Q: The chemical problem here is a mixed surface. A helical stretch of the target offers several lysines, a glutamate that can repel acids, and a few oily leucines and small polar serines and threonines between them. A binder has to pair with the positive charges, cover the oily patches and still satisfy the polar groups. The target is an inner spore coat protein from Priestia, and the sequence shown may be only one domain of it.

Target: MKPFAPLSYYWPSYYMPHPYTYRVPNLPEADIATFQQSLKVIPSTMQSATIFIQRANASPNLIKKIKAAAQESKMNEVKKLILSTGVKTKIDVFYTPDYIKITFIHPDNQFDCCHVSLNIKW

The starting binder is a nanobody, numbered sequentially along the chain shown.

Starting binder: QVQLQESGGGLVQPGGSLRLSCAASGSISPVDIMGWYRQPPGKQREWVATIFLDGDKLYADSVKGRFAISRDNAKNTVYLQMNDLKPEDTAVYYCNALTDDEQSWGQGTQVTVSS

Predicted complex (target, then binder):
């Protein structure tokens, strides 16, 4: 004996009317305002990630400084070096011996949204 | 806490030159990383150049070959030599210092490039 699954289980792009429309629920109208606001903000955080990558690729000395500071466990120095590339966002940094994760964070305190993270093997 | 004061802004014709200075005070040691940003009229602040304590430098593509950043560690002062100025270089120029605790900003100096 198997219960049948609701149609919403599929996340279908659409469900169509049936002679038996016992599973045609109109979901509550979605409030998309936050999603729309977030999509307007994300391009700026994407730009910061791109800026860092481009400037790091153009400067092997910068990359050496960043990894050396991390090997010495100087987190504040790592953050300063990343910010020195002129990225416009706040950043958060996490690293292990094998990789660095740089998170670019939109700086608007009124709308705490929208992180872009780079996970970079090093 | 580091305090920054810019100077050297002004009005200049296209093709002209200006030299900006920024003196850092409130620190006995030279500031590790200093730089310049600018805010064009009606636009967001944008990065211009960075100089490290060891003399390494980074430039935005829009100013490479025209601007030169330098520093005098004994005076705790950073300079921006701006050559071949163009109308699009018109902006308020801000000095920046990156310390362990925070970014510090100057109050800005106006640069206007117009014929």
């Amino acid at each position: 004996m198997k219960p049948f699954a609701p149609l919403s289980y599929y996340w279908p792009s659409y469900y169509m009317p049936h002679p038996y429309t016992y599973r045609v629920p109109n979901l509550p109208e979605a409030d998309i305002a936050t999603f729309q606001q977030s999509l307007k903000v994300i391009p700026s955080t994407m730009q910061s990630a791109t800026i860092f990558i481009q400037r790091a690729n153009a400067s092997p000395n910068l990359i050496k400084k960043i990894k050396a500071a991390a090997q010495e466990s100087k987190m504040n120095e790592v953050k300063k070096l990343i910010l020195s590339t002129g990225v416009k966002t706040k950043i958060d940094v996490f690293y292990t011996p094998d990789y660095i994760k740089i998170t670019f964070i939109h700086p608007d305190n009124q709308f705490d949204c929208c992180h872009v993270s780079l996970n970079i093997k090093w | 806490q580091v305090q920054l004061q810019e100077s050297g802004g002004g009005l200049v014709q296209p093709g002209g030159s200006l030299r900006l200075s920024c003196a850092a005070s409130g620190s006995i040691s030279p500031v590790d990383i200093m730089g310049w940003y600018r805010q064009p009229p009606g636009k967001q602040r944008e990065w211009v150049a960075t100089i490290f304590l060891d003399g390494d430098k980074l430039y935005a593509d829009s100013v490479k070959g025209r601007f030169a950043i330098s520093r005098d560690n004994a005076k705790n002062t950073v300079y921006l030599q701006m050559n071949d100025l163009k109308p699009e270089d018109t902006a308020v120029y801000y000095c920046n210092a990156l310390t362990d605790d925070e970014q510090s900003w100057g109050q800005g100096t106006q640069v206007t490039v117009s014929s």

How does it meet that surface?

A: Both the structures and the verdicts on binding come from computation, not from measurement. In the starting model, binder Asp54 and Asp56 form salt bridges with target Lys65. Binder Asp32 pairs with target Lys80 but sits close to target Glu77, a like charge. Binder Ile33, Phe52 and Leu98 cover the area around target Lys80, Leu81, Leu83 and Ser84, while the side chain of binder Thr50 hydrogen-bonds to the backbone of Ser84. Framework Trp47 lies against target Arg55, Thr85 and Gly86.

Q: The first step combines aspartate 32 to glutamate, aspartate 54 to glutamate, leucine 58 to tyrosine and aspartate 100 to asparagine. Does this set reduce the binder's affinity for the target?

A: Yes, predicted affinity falls by a large margin, so the starting design remains the running best. Asp32 and Asp54 had lysine partners, while Leu58 and Asp100 made only slight contact. The variant has no reliable modelled placement, so no new contacts can be read. Both glutamates keep the negative charge but are longer, which may upset a close fit; the four substitutions can't be separated.

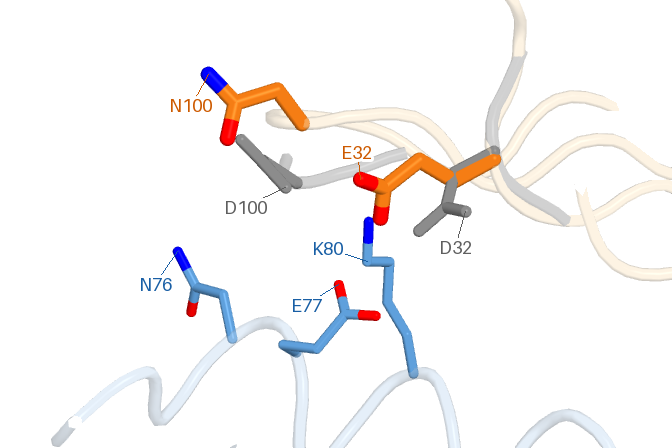
Aspartate 32 to glutamate and aspartate 100 to asparagine, with the old side chains gray, the new ones orange and target Asn76, Glu77 and Lys80 blue; the variant is laid onto the earlier pose. The close-ups each come from a single predicted structure, whose polar contacts are dashed; only those that persist from model to model count as bonds in the text.

Q: Next is phenylalanine 52 to tyrosine, alone. Does it strengthen the binding of the binder to the target?

A: Yes, binding is predicted to be far stronger, and Tyr52 is carried forward in the new running best. Phe52 lay against target Lys65, Leu81 and Ser84. Tyr52 keeps all three contacts and adds a hydrogen bond to Ser84, and binder Ile33 now also touches Leu81. The likely gain is a polar group added to the ring without losing its oily contact.

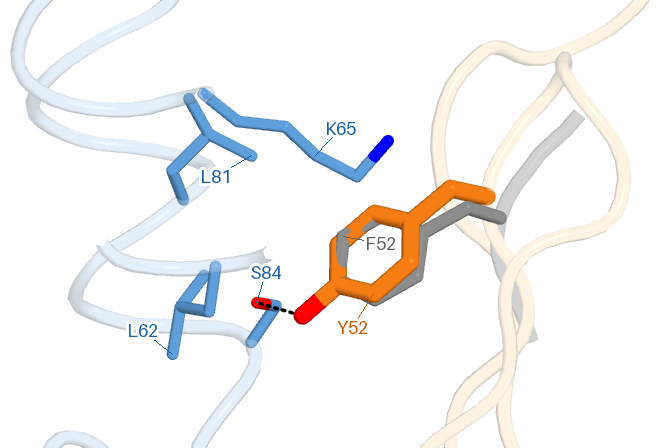
Phenylalanine 52 to tyrosine beside target Leu62, Lys65, Leu81 and Ser84.

Q: Now isoleucine 33 to valine, tyrosine 52 to phenylalanine, leucine 98 to isoleucine and threonine 99 to aspartate. Would this variant bind the target weaker than the running best, or stronger?

A: Far weaker, by prediction, and the running best stands. Ile33, Tyr52 and Leu98 all cover the patch around target Lys80, Leu81 and Ser84; Thr99 only grazes Lys80. The model cannot place the variant dependably. Phenylalanine 52 gives up the hydroxyl that bonded to Ser84, a plausible part of the loss, but the other three changes may contribute.

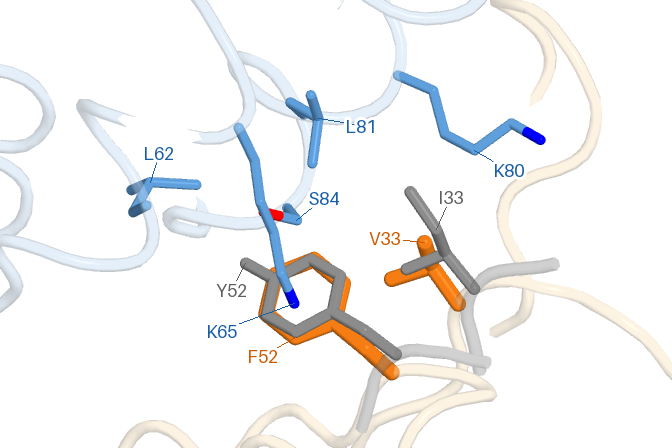
Tyrosine 52 to phenylalanine and isoleucine 33 to valine, near target Leu62, Lys65, Lys80, Leu81 and Ser84.

Q: Take threonine 99 to glutamine by itself. Does it reduce the binder's affinity for the target?

A: No, predicted affinity holds about steady, and the running best keeps Thr99. Threonine has only a marginal contact with target Lys80, and glutamine has the same. Swapping one uncharged polar side chain for another at the edge of the interface probably changes little.

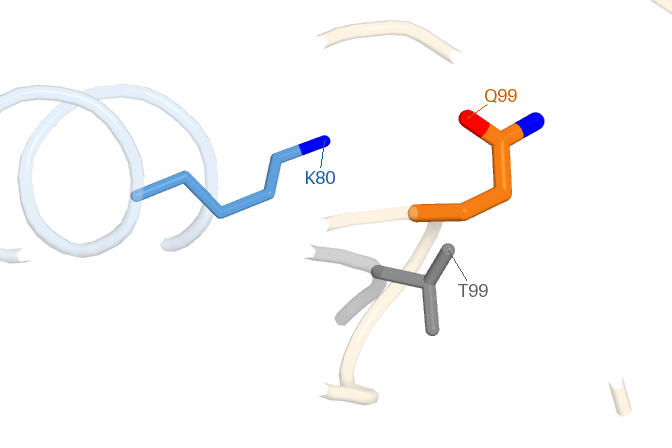
Threonine 99 to glutamine beside target Lys80.

Q: The next step joins tyrosine 52 to glutamine, aspartate 54 to glutamine, aspartate 56 to serine and aspartate 101 to tryptophan. Does it strengthen the binding of the binder to the target?

A: No, binding is predicted to become far weaker, and none of the four is kept. Tyr52 was covering target Lys65 and Leu81 and bonding to Ser84, while Asp54 and Asp56 both paired with Lys65. Asp101 had no steady contact. No trustworthy pose emerges for the variant. Removing two negative charges facing a lysine is a likely cost, though the ring at 52 goes as well.

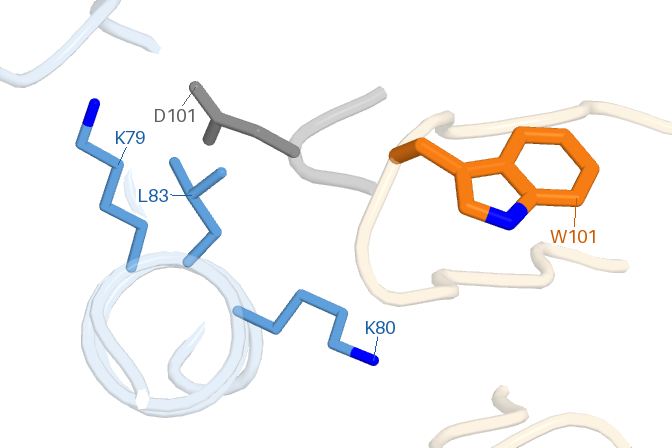
Aspartate 101 to tryptophan near target Lys79, Lys80 and Leu83, with the variant laid onto the earlier pose.

Q: What about aspartate 32 to glycine alone: would that variant bind the target weaker than the running best, or stronger?

A: Probably neither; the two are predicted to be roughly equal, so Asp32 stays. Glycine loses the salt bridge with target Lys80, but also the like charge near Glu77. Those effects may offset each other. Elsewhere, binder Asp56 picks up contact with target Asn61 and framework Tyr37 loses its contact with Gly86.

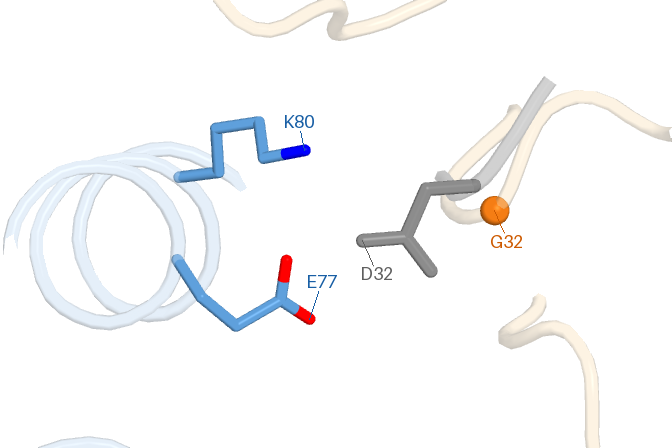
Aspartate 32 to glycine beside target Glu77 and Lys80.

Q: Threonine 50 to leucine is another single substitution. Does it reduce the binder's affinity for the target?

A: Yes, the predicted drop is large, and Thr50 is retained. Its side chain hydrogen-bonds to the backbone of target Ser84. Leucine's side chain cannot form that bond and is bulkier, which probably accounts for the loss. The model finds no dependable placement for this variant.

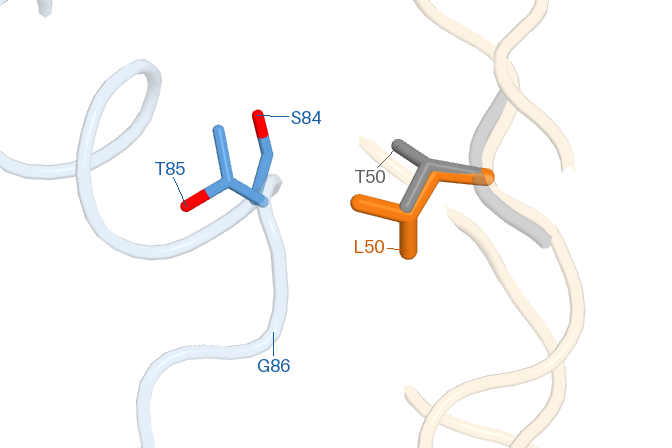
Threonine 50 to leucine near target Ser84, Thr85 and Gly86, with the variant laid onto the earlier pose.

Q: Then aspartate 32 to tyrosine, tyrosine 52 to leucine, leucine 58 to methionine and threonine 99 to serine, together. Does this strengthen the binding of the binder to the target?

A: No, binding is predicted to be far weaker, and the running best is unchanged. Tyr52 had both its ring contacts and its bond to target Ser84; Leu58 now rests on Thr85 in the running best. The variant's pose is too uncertain to read. Leucine 52 stays oily but cannot make the hydrogen bond, one likely cost among four changes.

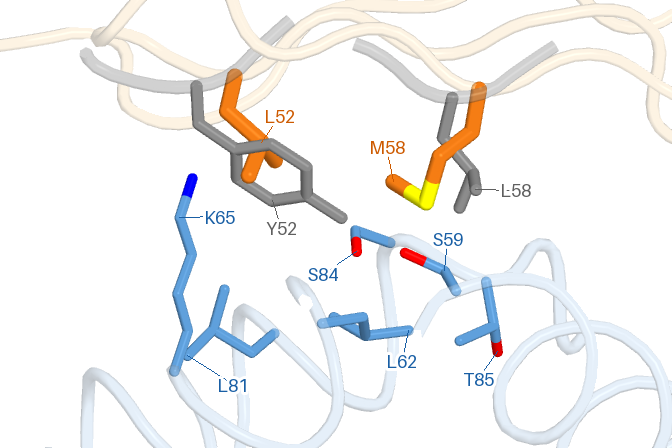
Tyrosine 52 to leucine and leucine 58 to methionine, near target Ser59, Leu62, Lys65, Leu81, Ser84 and Thr85.

Q: The next set is isoleucine 28 to aspartate, serine 29 to glycine, leucine 58 to isoleucine and threonine 99 to glutamine. Would it bind the target weaker than the running best, or stronger?

A: Stronger, by prediction, and all four substitutions enter the new running best. Positions 28 and 29 have no steady contact before or after. Ile58 still rests on target Thr85, Gln99 still just reaches Lys80, and Tyr52 gains contact with Leu62. Glutamine 99 made little difference alone, so the gain probably depends on the other changes or on the combination; the contacts don't say which.

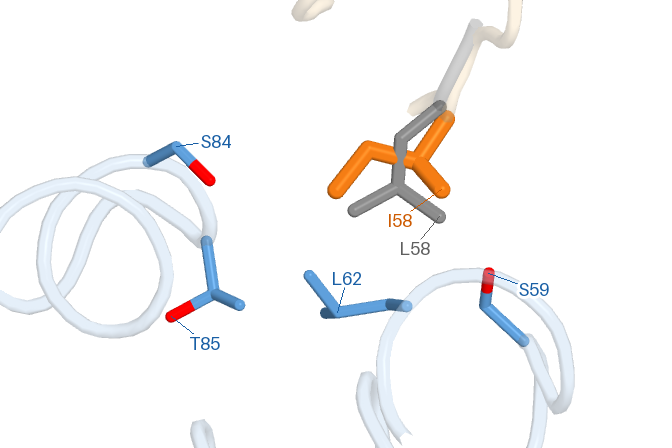
Leucine 58 to isoleucine beside target Ser59, Leu62, Ser84 and Thr85.

Q: Now valine 31 to isoleucine, lysine 57 to alanine and aspartate 100 to glutamate. Do they reduce the binder's affinity for the target?

A: No, affinity is predicted to stay about the same, and none of the three is adopted. Positions 31 and 57 lack steady contacts in both versions. Asp100 lightly touched target Asn76 and Lys80; Glu100 touches only Lys80, while binder Asp101 gains a hydrogen bond to Asn76. Little changes at the core of the interface, which fits the level result.

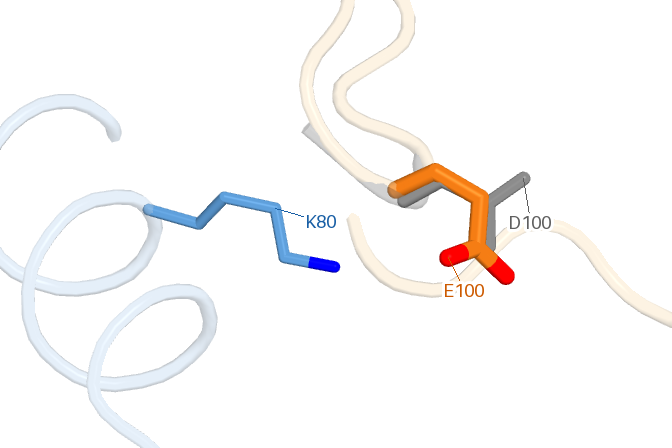
Aspartate 100 to glutamate beside target Lys80.

Q: Next come aspartate 32 to proline, tyrosine 52 to asparagine and aspartate 100 to asparagine. Do they strengthen the binding of the binder to the target?

A: No, predicted binding is far weaker, and the running best holds. Tyr52 was covering target Leu62, Lys65 and Leu81 as well as bonding to Ser84. The variant can't be placed with confidence. Asparagine is polar but small and has no ring, so lost coverage is a likely factor, though proline 32 could matter too.

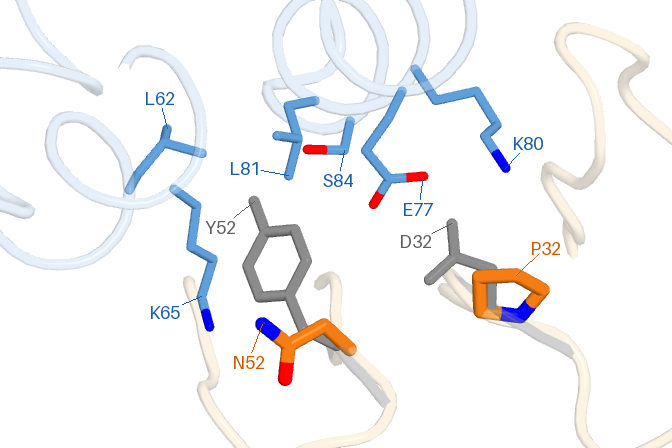
Tyrosine 52 to asparagine and aspartate 32 to proline, near target Leu62, Lys65, Glu77, Lys80, Leu81 and Ser84, with the variant laid onto the earlier pose.

Q: Methionine 34 to leucine is now combined with lysine 57 to alanine and aspartate 100 to glutamate. Would this variant bind the target weaker than the running best, or stronger?

A: Stronger, according to the prediction, and all three are carried forward. Neither position 34 nor 57 touches the target steadily, and Glu100 keeps the light contacts of Asp100 with target Asn76 and Lys80. Alanine 57 and glutamate 100 gave no clear gain when joined to isoleucine 31, so leucine 34 may be what helps. It was never tested alone, and the contacts don't explain the improvement.

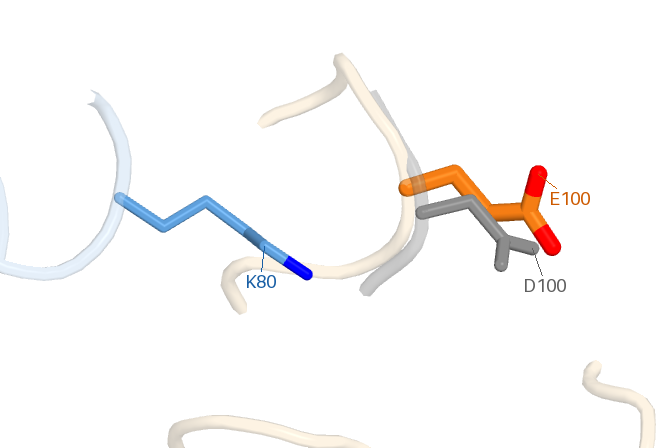
Aspartate 100 to glutamate beside target Lys80, in the variant that also carries leucine 34.

Q: The following step has aspartate 32 to tyrosine, isoleucine 33 to glutamate, tyrosine 52 to tryptophan and isoleucine 58 to valine. Does it reduce the binder's affinity for the target?

A: Yes, affinity is predicted to fall greatly, and nothing is carried over. Ile33 lay against target Lys80, Leu81 and Ser84, with Tyr52 alongside. No believable pose is available for the variant. Glutamate 33 puts a charge where an oily side chain met Leu81, a probable penalty, but tryptophan 52 and the other changes can't be cleared.

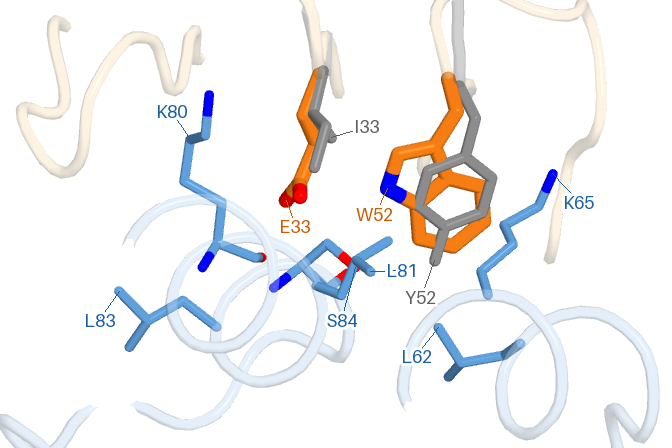
Tyrosine 52 to tryptophan and isoleucine 33 to glutamate, near target Leu62, Lys65, Lys80, Leu81, Leu83 and Ser84, with the variant laid onto the earlier pose.

Q: Consider aspartate 32 to asparagine alone. Does it strengthen the binding of the binder to the target?

A: No, binding is predicted to become far weaker, so Asp32 remains. Asparagine swaps the salt bridge with target Lys80 for a hydrogen bond to Glu77, and binder Leu98 loses its contact with Lys80. Losing the charge pair may contribute, but glycine lost it too, in an earlier background, at no clear cost. The contacts therefore don't fully explain the size of this drop.

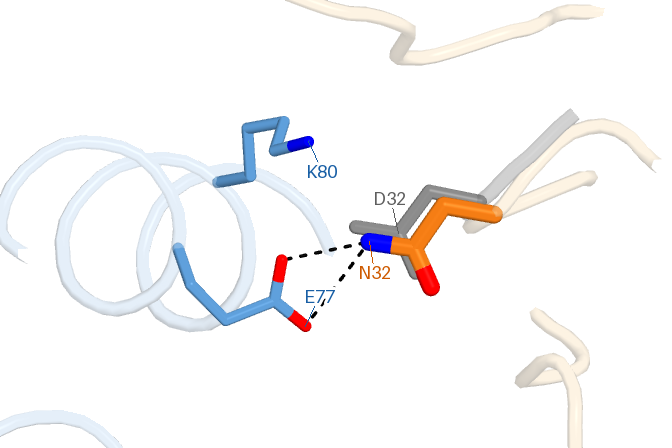
Aspartate 32 to asparagine beside target Glu77 and Lys80.

Q: Next, aspartate 32 to glutamate, tyrosine 52 to glycine, isoleucine 58 to leucine and leucine 98 to methionine. Would this variant bind the target weaker than the running best, or stronger?

A: Much weaker, by prediction, and the running best is untouched. Tyr52 and Leu98 together covered much of the patch from target Leu62 to Ser84. The model settles on no clear placement. Glycine 52 has no side chain to cover the surface or bond to Ser84, a likely large part of the loss, though three other changes came with it.

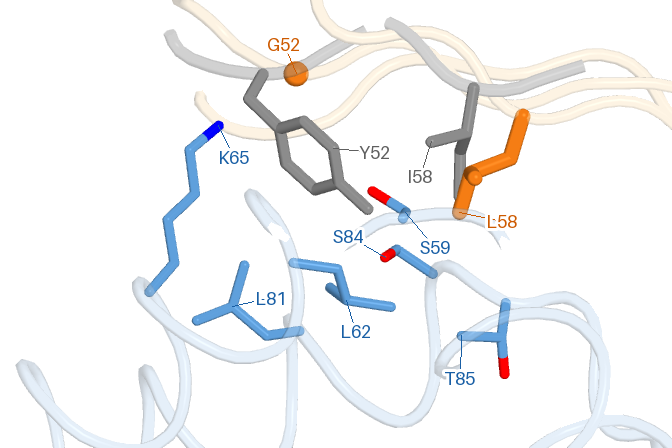
Isoleucine 58 to leucine and tyrosine 52 to glycine, near target Ser59, Leu62, Lys65, Leu81, Ser84 and Thr85.

Q: And isoleucine 33 to valine, aspartate 56 to arginine and leucine 98 to proline: do these reduce the binder's affinity for the target?

A: Yes, predicted affinity drops sharply, and the running best stays. The modelled binder moves to a different site: Val33 meets target Phe94 and Thr96, Pro98 meets Phe94, and Arg56 pairs with target Asp98. At the original site Asp56 lay against target Lys65, so arginine there would bring like charges together. That may help drive the move, but the three changes are not separated.

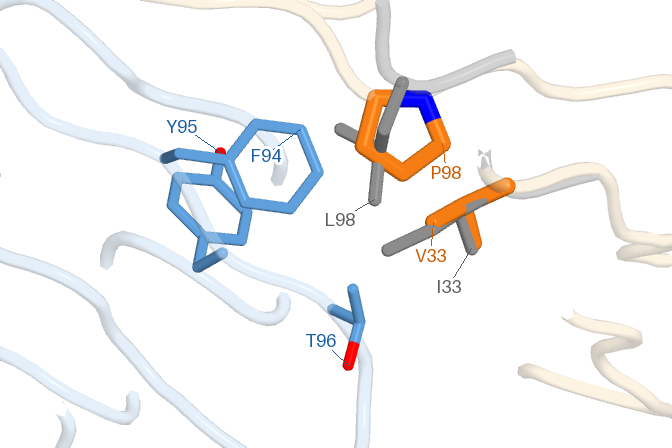
Isoleucine 33 to valine and leucine 98 to proline, near target Phe94, Tyr95 and Thr96, with the old binder laid onto the new pose.

Q: Which design is the overall best, then?

A: It is the one formed by the step that brought in leucine 34, and it is predicted to bind far better than the start. It carries aspartate 28, glycine 29, leucine 34, tyrosine 52, alanine 57, isoleucine 58, glutamine 99 and glutamate 100.

Final binder: QVQLQESGGGLVQPGGSLRLSCAASGSDGPVDILGWYRQPPGKQREWVATIYLDGDAIYADSVKGRFAISRDNAKNTVYLQMNDLKPEDTAVYYCNALQEDEQSWGQGTQVTVSS

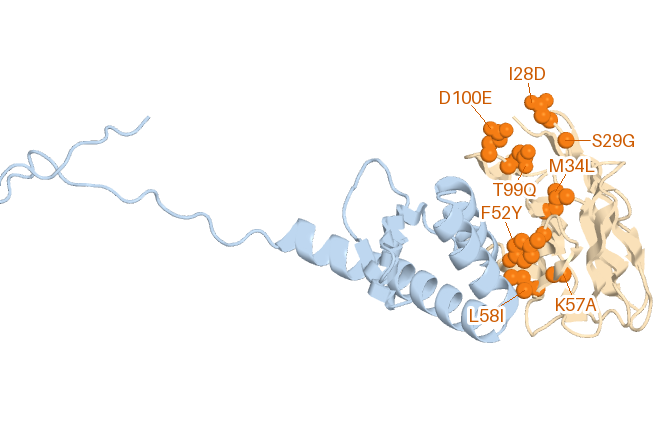
The whole final complex, target pale blue and binder pale orange, with the side chains that differ from the start as orange spheres.

Q: What does this target want from a binder?

A: The predictions favor tyrosine at 52 above all: a ring to cover target Leu62, Lys65 and Leu81, plus a hydroxyl to bond with Ser84. Its gain over phenylalanine was isolated. Every later replacement there came in a losing group. Position 50 needs a small side chain that can hydrogen-bond to the Ser84 backbone, as threonine does; leucine alone was costly.

Oily side chains suit 33 and 98, against target Lys80, Leu81, Leu83 and Ser84, and acids suit 54 and 56, facing Lys65. Changes at these four positions always came in losing groups, so that advice is less certain. Position 58 seems to accept leucine or isoleucine against Thr85. Position 32 is unresolved: aspartate is the safe choice, glycine looked neutral and asparagine costly. Position 99, at the rim, tolerates glutamine.

What to avoid is stripping the ring or hydroxyl from 52, filling 50 with an oily side chain, and, more tentatively, removing the acids that face Lys65 or putting a charge at 33. Some gains came with changes at positions that don't touch the target, and the contacts leave those unexplained.